The target was a sterol-binding domain-containing protein from Ahrensiaceae, possibly just one domain of it: MSQTRPADPTVRQIIAAMPERFNAEVAGPLKAIIQFRLDGEQGGEWYADIADGKCALIEGRRDDASITLKMAAATYVDMVMGRITGQNAFFTRKLTYKGDISLAIRLHKLFRPPEAAELEASA

Its site was mostly helical, a hydrophobic patch bordered by polar and positively charged side chains. The first working design was this 67-residue minibinder: SPLEDELVEIFEEWKFQMGPERFREFIRRLGKQNKDNPFIIRVIRRALKKYLGYSEDEVDEFVEKLN

Binder helix 1 ran along the target's Ile105, Arg106, His108 and Lys109 and reached its Gln87, while helix 2 covered the target's Phe90, Phe91, Tyr97 and Ile101. All structures and binding effects here were computed, not measured.

## Design 1: Leu7Ala/Asn34Pro

With Leu7Ala/Asn34Pro on the binder, predicted binding went down against the working design. In helix 1, Leu7 had rested on the target's Ser102, Ile105 and Arg106, and alanine reached only Ile105. In helix 2, proline gave up Asn34's hydrogen bond to target Tyr97. Lost packing or a proline-strained helix could have been responsible.

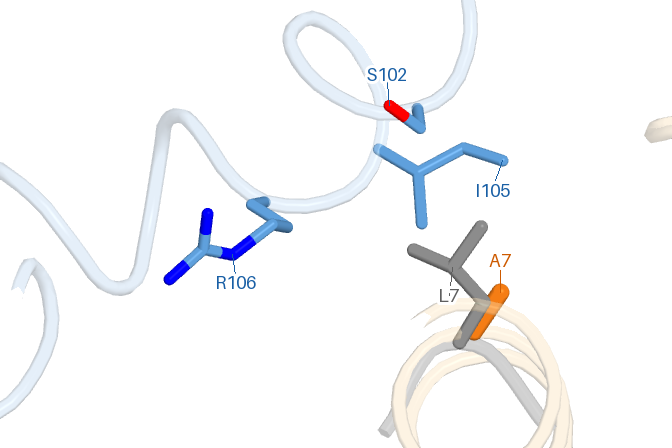
Leu7Ala beside target Ser102, Ile105 and Arg106, with the old side chain gray, the new one orange and target residues blue. These views use one predicted model apiece and draw its polar contacts as dashes; the text goes by what most predictions agree on, which may be fewer bonds.

## Design 2: Met18Ile

Met18Ile was evaluated next and gave a far looser predicted binder. Met18, in helix 1, had lain against target Gln87, whereas isoleucine found no stable contact. The binder's Phe26 also came off target Gln87, and its Leu30 off target Phe90. The shorter, beta-branched side chain may have unsettled the packing around it.

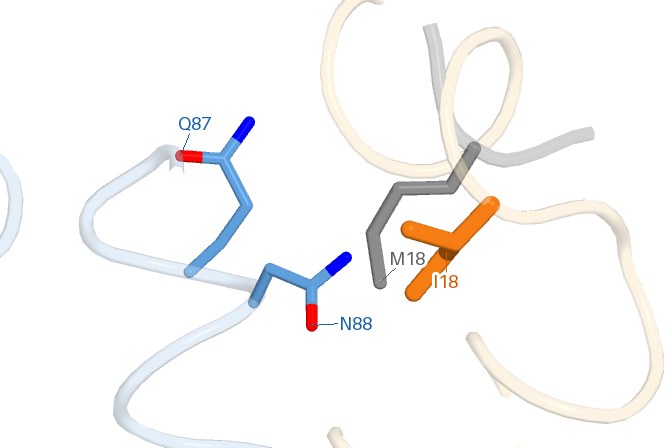
Met18Ile beside target Gln87 and Asn88.

## Design 3: Gln17Ile/Phe26Gly/Arg29Asn

In the Gln17Ile/Phe26Gly/Arg29Asn mutant, modelled binding was greatly diminished. Gln17 in helix 1 had hydrogen-bonded to target Gln87. In helix 2, Phe26 had covered target Gln87 and Phe90, and Arg29 had bonded to the backbone of target Phe91. The mutant could not be placed reliably, though trading a ring for glycine would plausibly leave a cavity and weaken the helix.

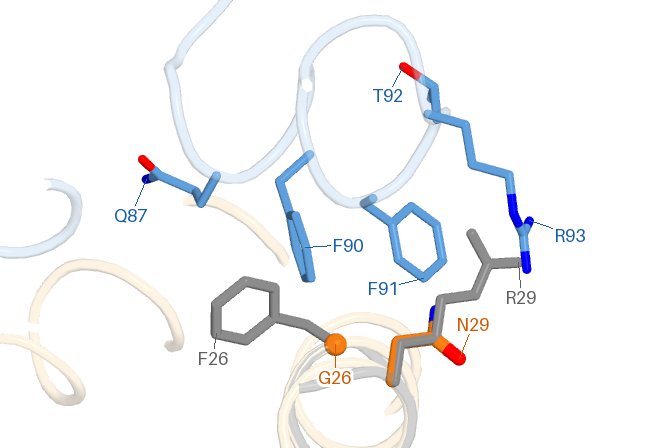
Arg29Asn and Phe26Gly laid onto the working design's pose, near target Gln87, Phe90 and Phe91.

## Design 4: Phe11Leu/Trp14Leu/Phe26Trp

According to the model, Phe11Leu/Trp14Leu/Phe26Trp likely diminished binding by a wide margin. The helix 1 aromatics Phe11 and Trp14 had both touched target Ile105, with Trp14 also meeting target Gln87 and His108. Shrinking both while enlarging Phe26 may have spoiled the fit, but no dependable complex emerged to show how.

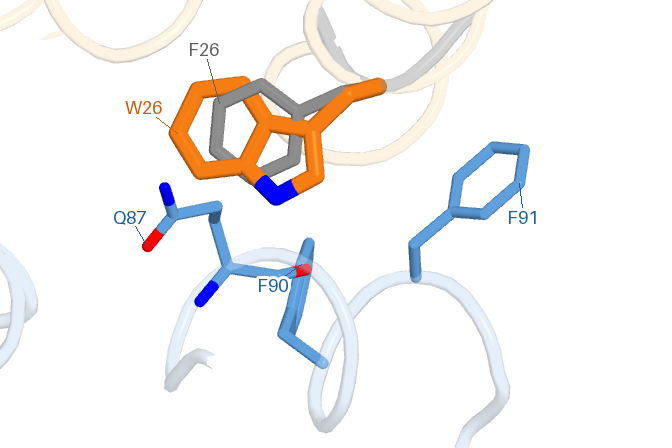
Phe26Trp overlaid on the working design's pose, near target Gln87, Phe90 and Phe91.

## Design 5: Phe11Trp/Phe26Tyr

Phe11Trp/Phe26Tyr sent predicted binding sharply down and left the binder's position uncertain. Both swaps kept an aromatic ring, so aromaticity alone was not enough. Tryptophan may have been too bulky beside target Ile105, or the tyrosine hydroxyl poorly accommodated near target Phe90.

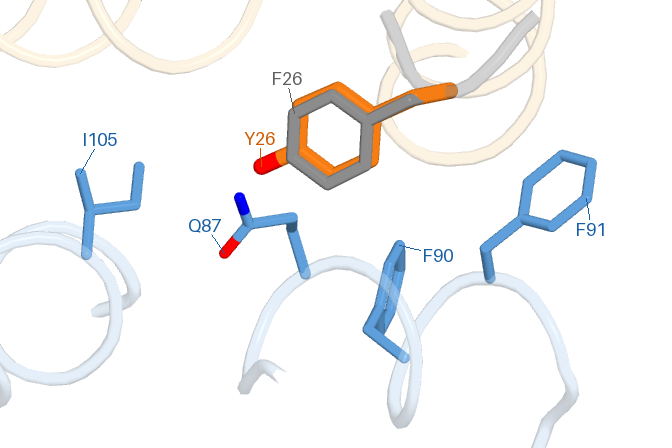
Phe26Tyr among target Gln87, Phe90, Phe91 and Ile105.

## Design 6: Leu3Phe/Leu7His/Leu30Phe

Evaluating Leu3Phe/Leu7His/Leu30Phe gave a much looser modelled binder with no settled docking. Leu3 and Leu7 in helix 1 had leaned on target Arg106, and Leu30 in helix 2 on target Phe90 and Ile101. Rigid rings may not have fitted where the leucines had, and histidine also brought polarity next to target Ile105.

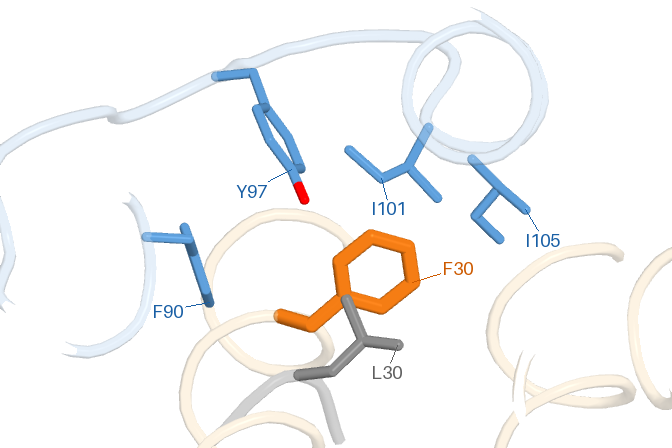
Leu30Phe among target Phe90, Tyr97, Ile101 and Ile105.

## Design 7: Glu13Asn/Trp14Glu/Arg29Tyr

For the Glu13Asn/Trp14Glu/Arg29Tyr mutant, computed binding was severely diminished. The swaps removed helix 1's salt bridge from Glu13 to target Lys109, the broad ring of Trp14, and the arginine that had bonded to the backbone of target Phe91. Any of these could have mattered, and the new contacts were too uncertain to read.

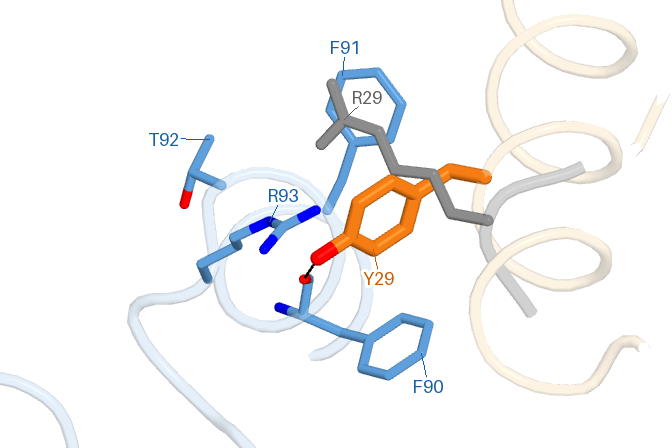
Arg29Tyr beside target Phe90, Phe91 and Arg93.

## Design 8: Phe26Asn/Arg29His/Gln33Tyr

The model indicated that Phe26Asn/Arg29His/Gln33Tyr likely weakened binding a great deal. All three positions lay on helix 2, facing the target's aromatics, where Gln33 had touched target Phe90 and hydrogen-bonded to target Tyr97. No trustworthy pose resulted, but a small polar asparagine was probably a poor substitute for Phe26 on so greasy a surface.

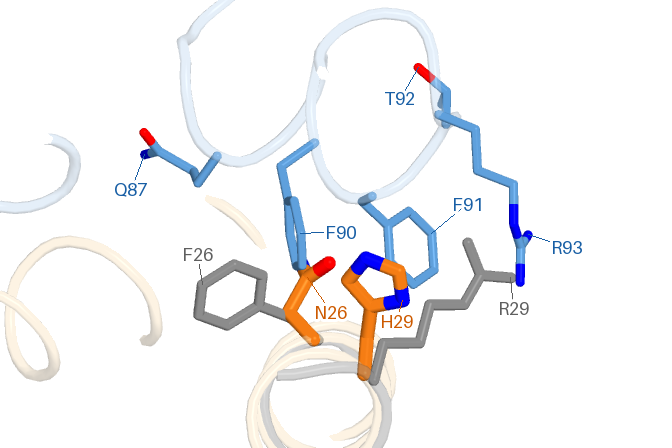
Arg29His and Phe26Asn laid onto the working design's pose, near target Gln87, Phe90 and Phe91.

## Design 9: Arg22Ile

With Arg22Ile on the binder, predicted binding went up. Arg22 in helix 2 had only grazed target Phe91, while isoleucine settled against the ring. A compact hydrophobic side chain probably suited that aromatic better than a long, flexible, charged one. This became the working design.

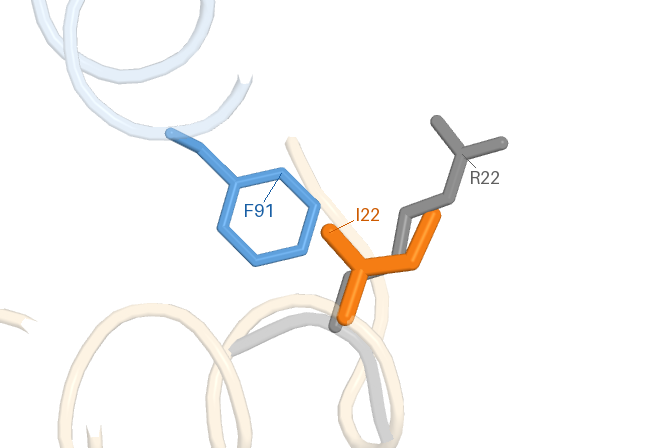
Arg22Ile beside target Phe91.

## Design 10: Leu3Ile/Asn34Asp

Leu3Ile/Asn34Asp produced a binder predicted to be about as tight as the working design. Ile3 still met target Arg106, and Asp34 kept the hydrogen bond to target Tyr97 while also packing against it. The binder's Gln33 left target Phe90 and moved its bond to the Tyr97 backbone. It looked like an even trade, and neither swap was kept.

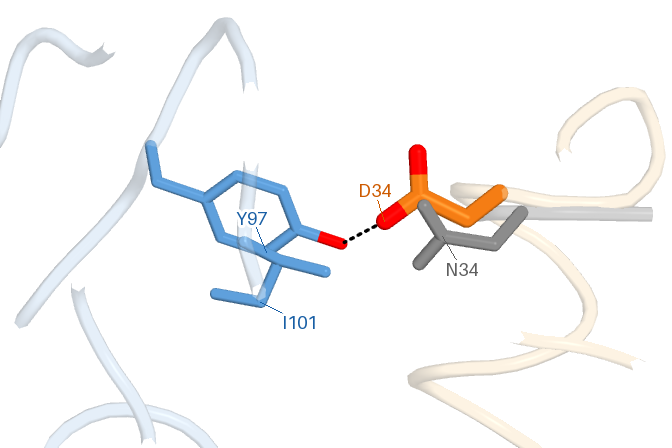
Asn34Asp beside target Tyr97 and Ile101.

## Design 11: Trp14Tyr/Asn34Ala

In the Trp14Tyr/Asn34Ala mutant, modelled binding was enhanced. Tyr14 kept target Gln87 but lost target Ile105 and His108, and Ala34 only brushed target Tyr97, so the direct contacts did not explain the gain. The smaller side chains may have let their neighbors settle, since the binder's Glu13 gained a hydrogen bond to target His108 and its Gln33 switched to the backbone of target Tyr97. Both swaps were carried forward.

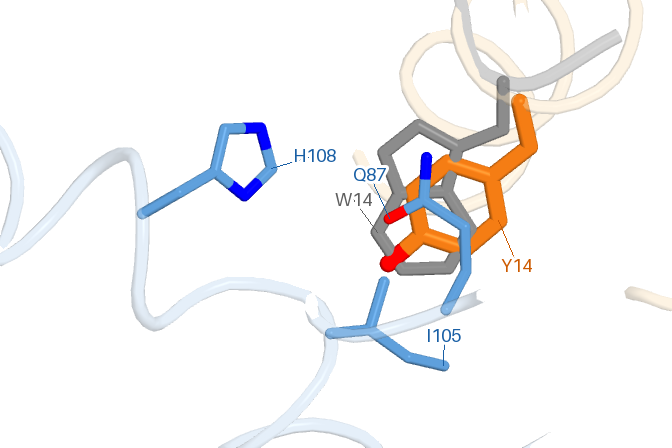
Trp14Tyr among target Gln87, Ile105 and His108.

## Design 12: Phe11Trp/Phe26Leu/Arg29Leu

By the model's account, Phe11Trp/Phe26Leu/Arg29Leu likely cut binding drastically, leaving no clear bound arrangement. Phe26 and Arg29 had by then both been touching target Phe90 and Phe91. Leucines kept those positions hydrophobic or made them so, but offered neither the ring nor arginine's hydrogen bond. Trp11 may also have crowded target Ile105.

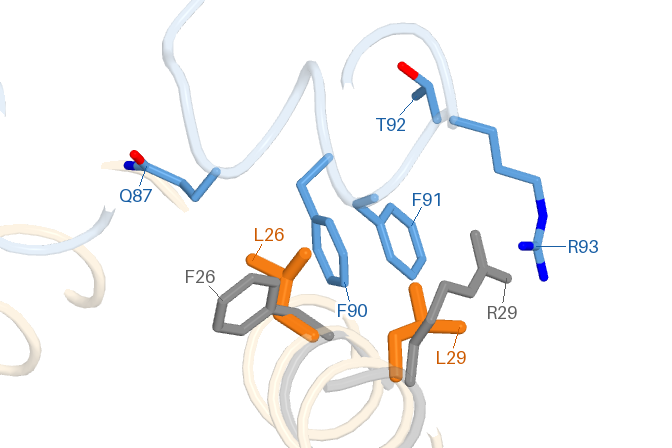
Arg29Leu and Phe26Leu overlaid on the working design's pose, near target Phe90, Phe91 and Arg93.

## Design 13: Gln17Glu/Phe39Leu/Lys65Glu

Gln17Glu/Phe39Leu/Lys65Glu moved predicted binding up. Glu17 retained the hydrogen bond to target Gln87, added another to target Asn88 and lay against target Thr85. Position 39 in helix 3 still only skimmed target Ser102, and position 65 in helix 4 had no lasting contact before or after.

The contacts pointed to Glu17, whose carboxylate could accept bonds from the target's amides, but it was never tried alone. A more negative binder may also have suited the site's basic rim. All three swaps joined the working design.

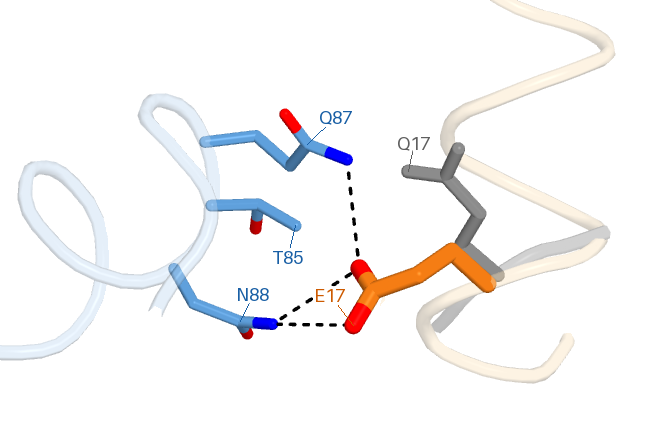
Gln17Glu beside target Thr85, Gln87 and Asn88.

## Design 14: Tyr14Ile/Ala34Gly/Ile40Lys

When Tyr14Ile/Ala34Gly/Ile40Lys was evaluated, the result was a far looser predicted binder. Ile14 still touched target Gln87 and Lys40, in helix 3, still touched target Ile101, but Gly34 lost its light contact with target Tyr97 and the binder's Ile10 came off target His108. These modest changes hardly explained so large a drop. A charge against hydrophobic Ile101, or a helix loosened by glycine, could have added to the cost.

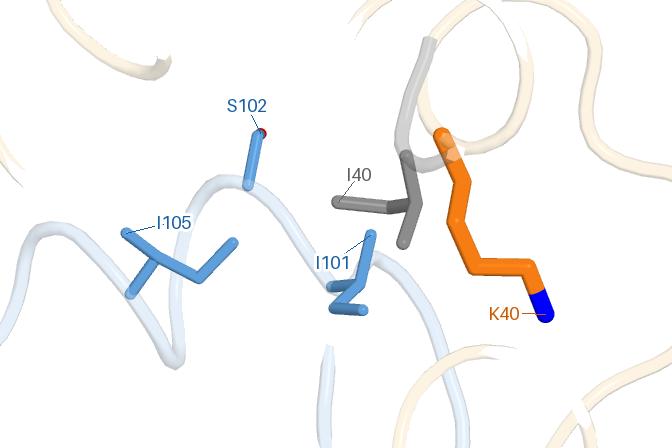
Ile40Lys beside target Ile101, Ser102 and Ile105.

## Design 15: Glu6Asp/Leu30Asp

The Glu6Asp/Leu30Asp mutant had greatly diminished computed binding and no reliable placement. Glu6 in helix 1 had formed a salt bridge with target Arg106, which the shorter aspartate might have struggled to reach. Leu30 had nestled among target Phe90, Tyr97 and Ile101, where burying a carboxylate would probably be costly.

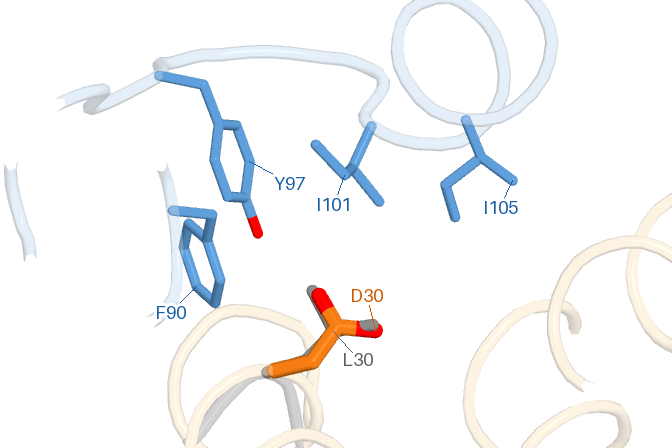
Leu30Asp laid onto the working design's pose, among target Phe90, Tyr97 and Ile101.

## Design 16: Ile10Leu/Ile40Phe

From what the model said, Ile10Leu/Ile40Phe likely diminished binding heavily. In helix 1, Leu10 kept target Ile105 and Lys109 but exchanged target His108 for Arg106. Phe40 stayed on target Ile101 and also reached target Ile105. The contacts gave no obvious reason for the loss, though side-chain shape may have mattered around Ile105.

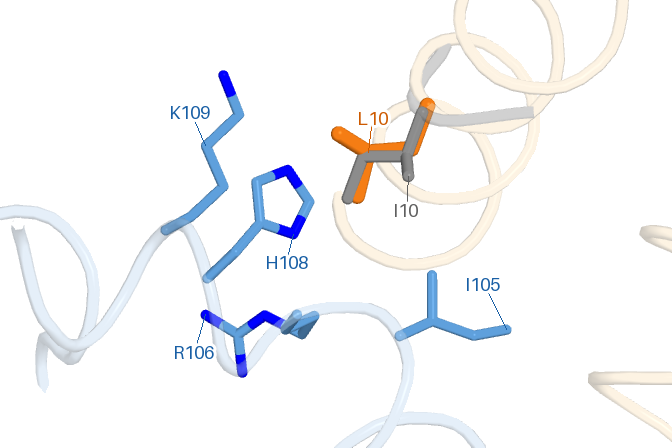
Ile10Leu among target Ile105, Arg106, His108 and Lys109.

## Design 17: Glu25Gly/Gln33Ala

With Glu25Gly/Gln33Ala on helix 2, predicted binding stayed about flat. Gly25 gave up most of the contact with target Phe91, while Ala33 still lay against target Tyr97 and hydrogen-bonded to it through its own backbone. Neither original side chain seemed essential, but the swaps were not adopted.

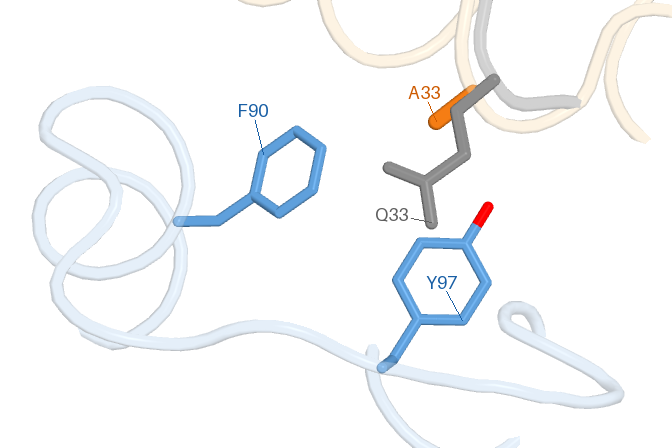
Gln33Ala beside target Phe90 and Tyr97.

## Design 18: Gln33Lys/Asn37Asp

Gln33Lys/Asn37Asp gave a binder modelled as roughly as tight as the working design. Lys33 reproduced glutamine's packing on target Tyr97 and its bond to that residue's backbone. Asp37, in a binder loop, put a negative charge near target Asp100, which asparagine had only grazed, with no evident net cost. The working design stayed unchanged.

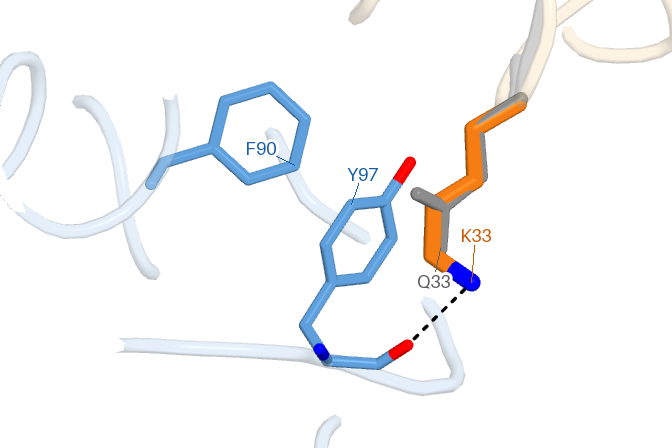
Gln33Lys beside target Phe90 and Tyr97.

## What the predictions favored

Design 13 was the best overall, with far better predicted binding than the start. It carried Trp14Tyr/Gln17Glu/Arg22Ile/Asn34Ala/Phe39Leu/Lys65Glu: SPLEDELVEIFEEYKFEMGPEIFREFIRRLGKQAKDNPLIIRVIRRALKKYLGYSEDEVDEFVEELN

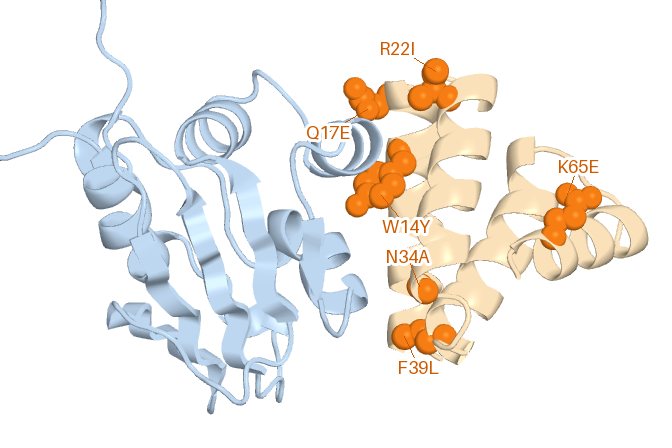
The final complex, with the target pale blue, the binder pale orange and side chains that differ from the start as orange spheres.

The predictions favored a closely fitted hydrophobic center. The binder's Leu7, Ile10 and Phe11 covered target Ile105, its Met18, Ile22 and Phe26 gathered around target Phe91, and its Leu30 and Ile40 met target Ile101. Only two preferences were isolated by single swaps: methionine over isoleucine at 18, and isoleucine over arginine at 22. The rest were inferred from combinations.

Around that center, the favored design had long acidic side chains, with Glu6 and Glu13 facing target Arg106 and Lys109, and Glu17 facing target Gln87 and Asn88. It also kept an aromatic at 14, and Arg29 to bond to the backbone of target Phe91. Binder positions 3, 25, 33, 34 and 37 tolerated at least some change.

The predictions argued against putting charges at binder positions 30 or 40, adding bulk at 11, 30 or 40, or replacing Phe26 or Arg29. Every combination that included such a swap fared far worse, even when the new side chains were chemically close to the old.